# Reshaping a helical minibinder against a Fido domain

Here is our target, a Fido domain-containing protein from Oscillatoriales: MAIFTTFLLTFNTFVDRLIALHHQHKQRNILPEIEAAWLHHRFTQIHPFQDGNGRLARCLASLIFIQAGWFPLAVTRDDRAVYIHASEQADRGDLSWLVKLFAKKALPTLLLYRL

And here is the 94-residue minibinder we start from: NDYSLYYYAVFFAADPEDENVKKLYKFLKELMGEKIFDEVKSIYKKYKAKLGKEKREKFLNLFDENIEKGNYDELEKIKSVKDIKKFFDKLIKN

Structure prediction before any mutation:
């Protein structure tokens, strides 16, 4: 009961912060791969669902890329080992590995500008 | 941005009655704008009963599989809200 209630309260705060960060992205020129990595990490850390948290976290990160005018973020099968390592490093307080992976995934978009 | 419509469909299909998914609706409205959000939501509500759990899971598995393979063909087909309807029609038929 208490653990479930804490989950819901934390998730509500997260959504409000998500909206605030989205607005700040426009104002402060925050790099999309940094915002996406932060969003992904916080979502998986909060772990609000029993199943599908990884899918939804990647989905939210991809929406940040799309809002920046970029091609959607895609963590493919070839990325899996790096992605798992990056997620573990983020859990230890080092987000840089996840940011680097997401930046790498953005590179095709940056080389091939979409109108 | 046609790609975002596909990802919004994923959120609706994941667990449409889940309380945490509903809380994300506030964020989705910020990304899509209220008009587009209401249109996509309205479309999904019409298809919700017809899709059922099995076809929702099929959609989510196809989404995962395509992303893992780097296959963007379905994403590239989504140009407008009308394409969301066509996609759901295909799922119901199969």
């Amino acid at each position: 009961m208490a653990i479930f209630t804490t989950f819901l309260l934390t998730f509500n705060t997260f959504v409000d912060r998500l909206i605030a960060l989205h607005h700040q992205h426009k104002q402060r020129n925050i790099l999309p791969e940094i915002e996406a990595a932060w969003l992904h990490h916080r979502f998986t850390q909060i772990h609000p669902f029993q199943d599908g948290n990884g899918r939804l976290a990647r989905c939210l990160a991809s929406l940040i890329f799309i809002q920046a005018g970029w091609f959607p973020l895609a963590v493919t099968r070839d990325d899996r080992a790096v992605y798992i390592h990056a997620s573990e490093q983020a859990d230890r307080g080092d987000l840089s590995w996840l940011v680097k992976l997401f930046a790498k995934k953005a590179l095709p978009t940056l080389l091939l500008y979409r109108l | 941005n046609d790609y975002s419509l596909y990802y919004y469909a994923v959120f609706f299909a994941a667990d449409p009655e889940d309380e945490n998914v509903k809380k994300l609706y506030k964020f989705l409205k910020e990304l899509m704008g209220e008009k587009i959000f209401d249109e996509v939501k309205s479309i999904y509500k019409k298809y919700k009963a017809k899709l059922g759990k099995e076809k929702r899971e099929k959609f989510l598995n196809l989404f995962d599989e395509n992303i893992e393979k780097g296959n963007y063909d379905e994403l590239e087909k989504i140009k407008s809200v009308k394409d969301i309807k066509k996609f759901f029609d295909k799922l119901i038929k199969n």

Let's look at the site, which is largely helical and hydrophobic. Binder helix 1 lies along target L56, C59, L63 and I66. Helix 2 covers target F11, L18, I19 and the loop residue F49, while helices 4 and 5 reach target R55 and the stretch from F71 to R80.

Every structure and every effect on binding you will hear about is computed, not measured. At each step, a script makes substitutions in the best design so far, which we call the reference, and we compare the two.

## Step 1: K23P, L24Q, E30K, E76L

Binder K23 rests on target F11 and N12, and L24 also meets F11. Binder E30 contacts target I19 and hydrogen-bonds to H23, while E76 grazes target F71.

The variant is predicted to bind far more weakly, and we drop it. It has no reliable pose. Proline could disrupt helix 2, and glutamine puts a polar group against an aromatic ring, but we cannot separate the causes.

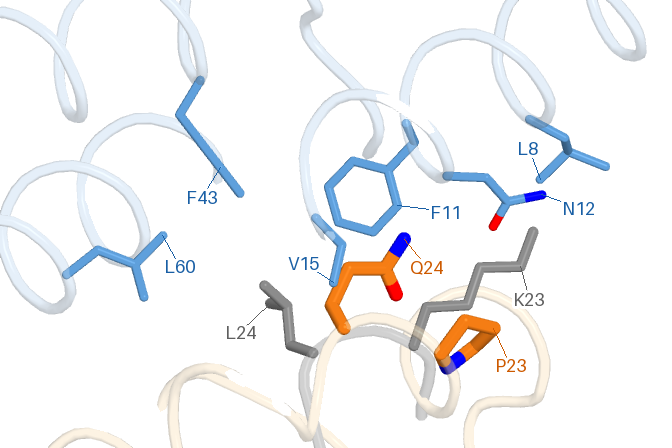
K23P and L24Q are overlaid on the reference pose near target F11, N12 and F43, with old side chains gray, new ones orange and target residues blue. Throughout, dashed lines are the polar contacts of just the one model drawn; the text goes by what most predictions agree on, which may be fewer bonds.

## Step 2: F27D

Binder F27, in helix 2, sits against target L18, I19 and L60.

With aspartate here, we expect a much weaker binder, and the starting design stays. No convincing complex emerges, probably because a short, charged side chain loses the ring's packing and is costly to bury among hydrocarbons.

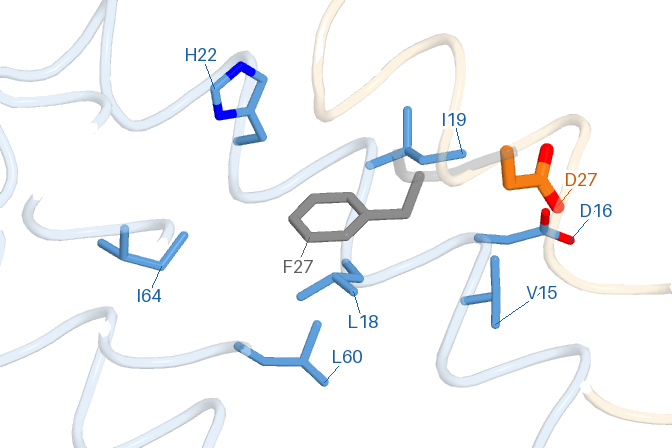
F27D is overlaid on the reference pose beside target L18, I19 and L60.

## Step 3: Y7S, F11L, L24I, L60Q

Binder Y7 spans target C59, S62, L63, I66 and P72, with a hydrogen bond to S62. Binder F11 covers target L56, C59, L60 and L63. The binder's L24 touches target F11, and its L60 touches target R55.

Predicted binding is far weaker, so none of these is kept. The pose is too uncertain to read. Removing both rings from helix 1 plausibly hollows out the interface, although the other substitutions may contribute.

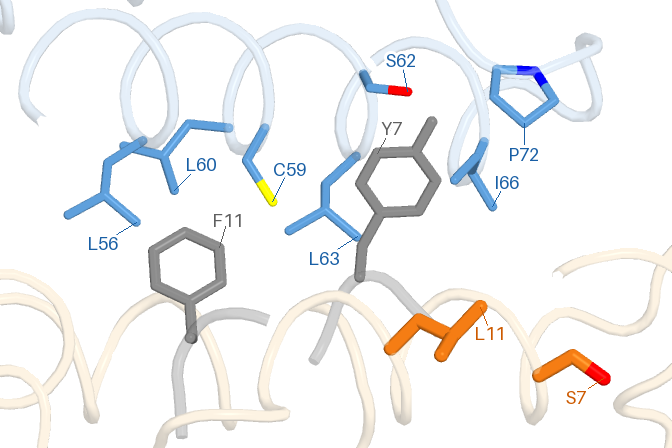
Y7S and F11L are overlaid on the reference pose, facing target L56, C59, S62, L63 and I66.

## Step 4: Y72F

Binder Y72, in helix 5, leans on target F71 and A74.

Deleting its hydroxyl gives a design expected to be a stronger binder, and this becomes the reference. F72 keeps the same partners, and elsewhere binder L24 picks up target F43 and F49. A purely nonpolar ring likely suits this patch because it has no hydroxyl to strip of water.

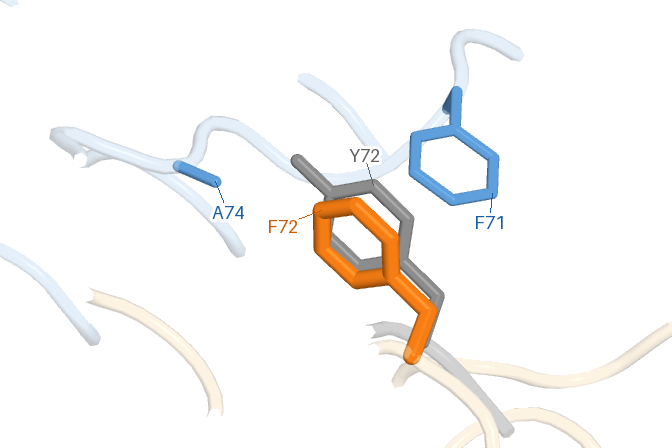
Y72F is shown with target F71 and A74.

## Step 5: Y8F

Now the same chemistry in helix 1, where binder Y8 touches target L63.

Predicted binding is essentially unchanged, and we keep tyrosine. F8 still meets L63, which suggests the hydroxyl matters little here.

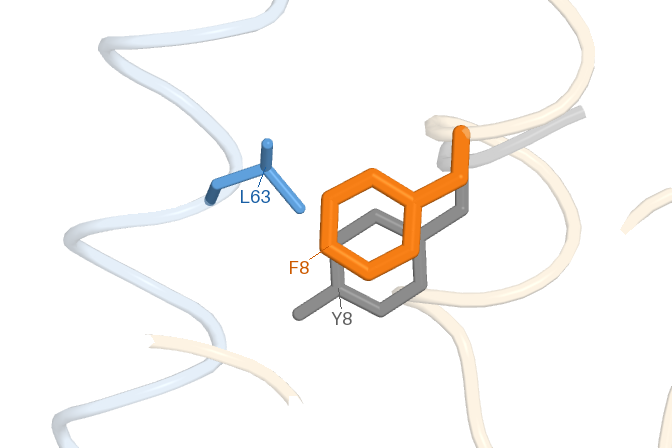
Y8F is shown next to target L63.

## Step 6: K23E, E30I, N61D, E68L

Binder K23 lies on target F11 and N12, and E30 contacts target I19 and hydrogen-bonds to H23. In helix 4, N61 skims target R55, while E68 forms a salt bridge with target R80 and a backbone hydrogen bond with R77.

This combination is predicted to bind more tightly, and we carry it all forward. E23 keeps its neighbors, I30 meets I19, and L68 retains the backbone bond while packing against R77. Binder D61 and E65 now form salt bridges with target R55 and R77, respectively, though binder F11 loses some packing. Better charge pairing may help, but no single substitution can claim the gain.

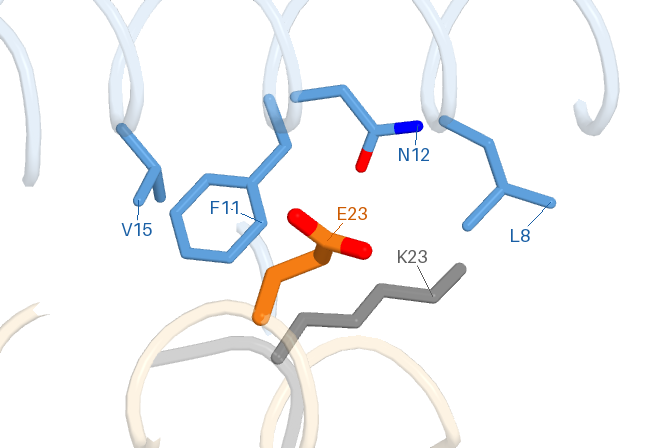
K23E is shown among target L8, F11, N12 and V15.

## Step 7: A14E

Binder A14, in helix 1, makes contact with target L56.

The glutamate version is expected to be a much weaker binder and is set aside. Yet E14 keeps L56 and adds a salt bridge to target R55, and binder F11 recovers its packing. These contacts don't explain the loss; a new salt bridge guarantees nothing.

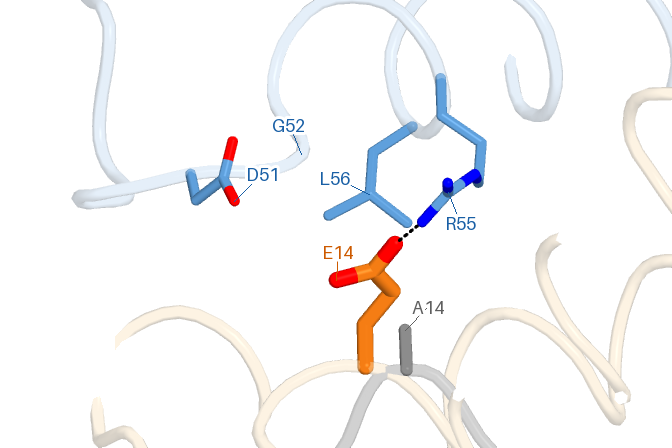
A14E is shown near target D51, R55 and L56.

## Step 8: E23K, I30V

Binder E23 rests on target F11 and N12, and I30 on target I19.

The pair is predicted to bind more weakly, so the reference holds. K23 and V30 touch the same residues as before. Either the reversed charge or valine's shorter reach could be responsible.

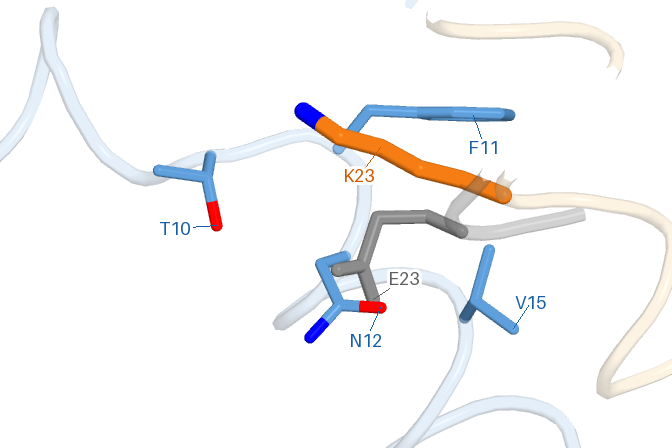
E23K is shown beside target F11, N12 and V15.

## Step 9: P16M, E23L

Binder P16 sits in the loop after helix 1, with no consistent target partner. Binder E23 lies against target F11 and N12.

We get a far weaker predicted binder and discard it. M16 reaches target F49 and L56, and L23 keeps the old contacts, but the pose moves: binder Y7 leaves target L63 and I66. Perhaps losing proline loosens the loop, though the loss of glutamate may matter too.

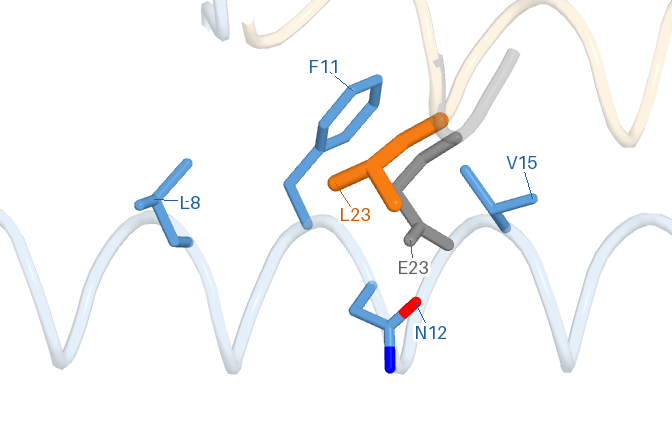
E23L is shown with target L8, F11 and N12.

## Step 10: Y8A, A14E, V21I, L68E

Binder Y8 by now has no regular contact with the target. A14 touches target L56, V21 touches target F49, and L68 packs on target R77 and bonds to its backbone.

Together, these substitutions are predicted to bind more tightly, giving us a new reference. A8 makes no lasting contact, I21 stays on F49, and E14 packs on L56 and pairs with target R55. E68 keeps the backbone bond and forms salt bridges with target R77 and R80.

Notice that A14E, so costly alone, is accommodated here. The extra charge pairing at 68 or the larger side chain at 21 may compensate, but neither is tested alone.

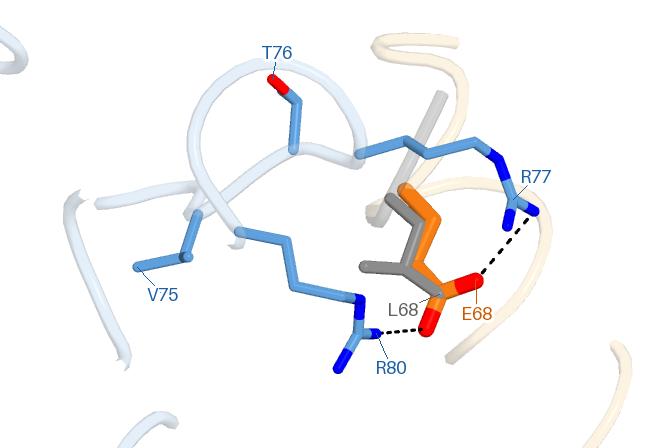
L68E is shown with target T76, R77 and R80.

## Step 11: E14M, D73E

Binder E14 lies against target R55 and L56, forming a salt bridge with the arginine. Binder D73, in helix 5, has no stable partner on the target.

The result is expected to be a stronger binder, and we adopt both substitutions. M14 gives up the salt bridge but packs on both residues, while E73 stays out of contact. Binder F72 also gains target P72 as binder L75 loses it. Methionine plausibly suits the leucine and the arginine's hydrocarbon stem, although we cannot exclude an effect of D73E.

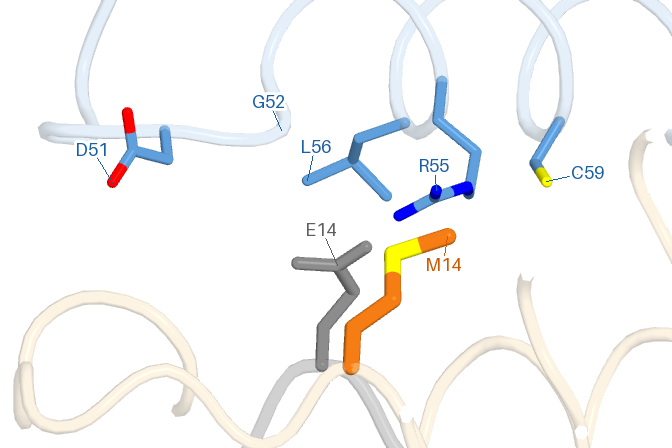
E14M is shown near target R55, L56 and C59.

## Step 12: Y3V, V10W, F27W, L31T

Binder Y3 covers target I66, F71 and P72, and V10 only brushes target C59. In helix 2, F27 nestles among target L18, I19, H22 and L39, while L31 meets target H22 and L63.

Here the prediction is much weaker binding, and we keep the reference. W10 spreads over target R55, L56 and C59, and W27 extends to target L60, L63 and I64. However, V3 holds only I66, T31 hardly reaches its neighbors, and binder L60 and F63 leave target R55. The added bulk may crowd the interface while the smaller residues leave gaps.

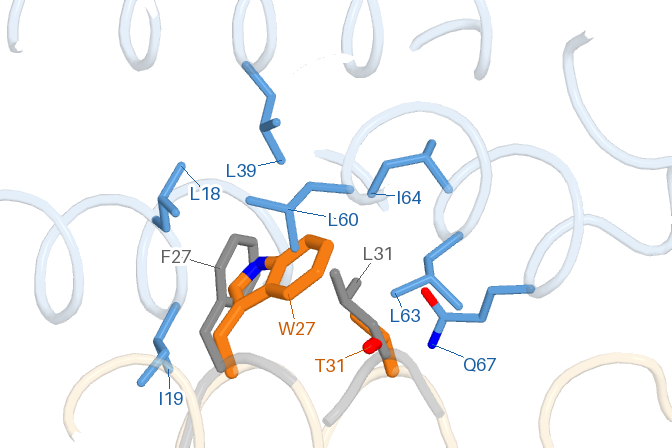
F27W and L31T are shown among target L18, I19, L39, L63 and Q67.

## Step 13: L24F

Binder L24 sits within an aromatic cluster of target F11, F43 and F49.

The variant is predicted to bind about as tightly as the reference, so leucine stays. F24 trades F49 for target V15, L56 and L60, while binder F11 and M14 leave target L56 for M1. Gains and losses appear to cancel.

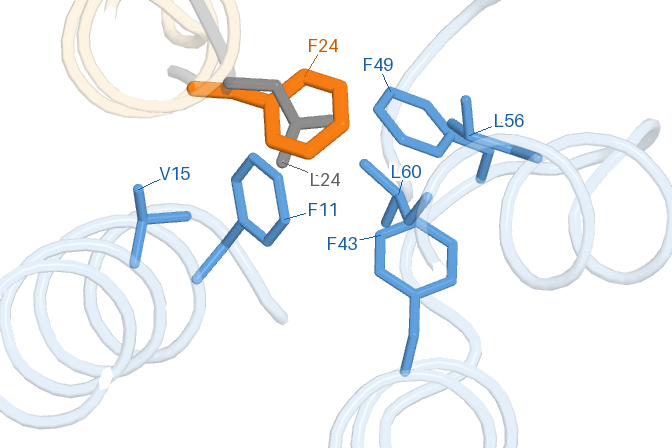
L24F is shown surrounded by target F11, V15, F43, F49 and L60.

## Step 14: P16D

Binder P16, in its loop, makes only glancing contact with target F49.

Aspartate yields a far weaker predicted binder and is not kept. Binder D16 finds no persistent partner, and farther away Y7 loses target C59 and S62, including the hydrogen bond. As in step 9, replacing this proline accompanies a disturbance of helix 1, so its rigid backbone may help position that helix.

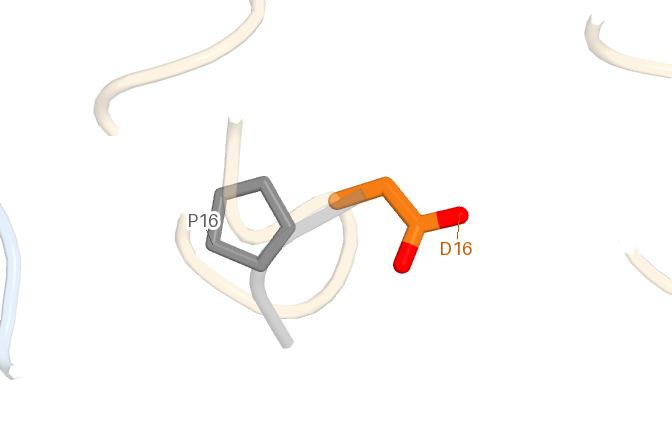
P16D is shown with the reference binder overlaid on the new pose, and no target residue close enough to draw.

## Step 15: I21T, F72Y

Binder I21 rests on target F49, and binder F72 on target F71, P72 and A74.

We expect this pair to make a weaker binder, and the reference stands. T21 scarcely reaches F49. Y72 hydrogen-bonds to the backbone of target P72 and keeps A74, but loses F71. Both substitutions add polarity at nonpolar contacts, a likely cost that agrees with step 4.

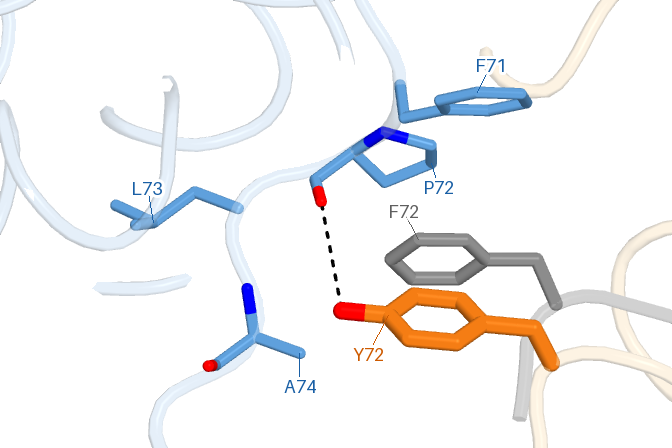
F72Y is shown beside target F71, P72 and A74.

## Step 16: I21F, L24F, L31I, E76Y

Binder I21 touches target F49, and L24 touches target F11, F43 and F49. Binder L31 meets target H22 and L63, and E76 just reaches target F71.

This variant is predicted to bind far more weakly, so we leave it. F21 adds target F11, while F24 trades F43 and F49 for target V15 and L60. I31 adds a backbone bond to target Q67, and Y76 packs on target F71 and P72. But the binder shifts, and its Y7 loses target C59 and S62. Since L24F alone is tolerated, the other substitutions or their combined bulk probably cause the trouble.

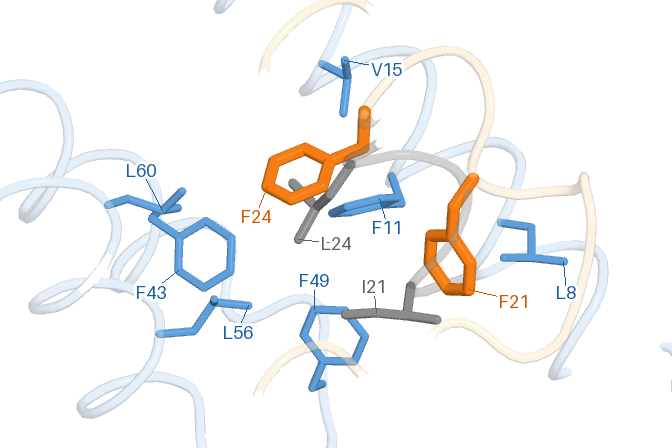
L24F and I21F are shown among target F11, V15, F43, F49 and L60.

## What this target asks of a binder

The best design is the one from step 11: NDYSLYYAAVFFAMDPEDENIKELYKFLKILMGEKIFDEVKSIYKKYKAKLGKEKREKFLDLFDENIEKGNFEELEKIKSVKDIKKFFDKLIKN

It differs from the start by Y8A, A14M, V21I, K23E, E30I, N61D, Y72F and D73E. It is predicted to bind far more tightly, and its interface is modelled with confidence.

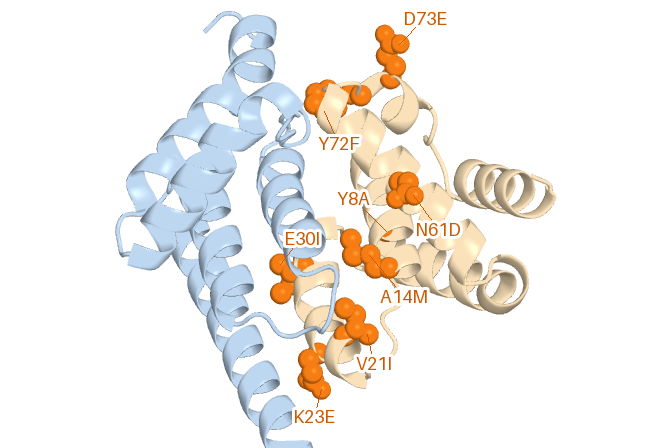
The whole final complex is shown with the target pale blue, the binder pale orange and side chains that differ from the start as orange spheres.

So what do the predictions favor? First, well-fitted hydrophobic packing. Binder Y3 and Y7 cover the target surface around I66 and P72, with Y7 hydrogen-bonding to S62, and binder F11 and M14 cover target L56. On helix 2, the preference is for nonpolar I21 and leucine or phenylalanine at 24 against the target's aromatic cluster, with F27, I30 and L31 around target I19 and H22. At binder position 72, phenylalanine beats tyrosine.

Second, they favor polar partners around that core: binder D64 and E68 for target R55 and R77, K26 for target D16, and E23 for target N12. Several of these preferences rest on grouped substitutions or on modelled contacts alone.

Finally, the predictions argue for keeping binder P16, and against burying a charge at 27, shrinking the aromatics of helix 1, or adding several bulky rings at once. Extra contacts often accompany weaker predicted binding, especially when binder Y7 is pulled out of place.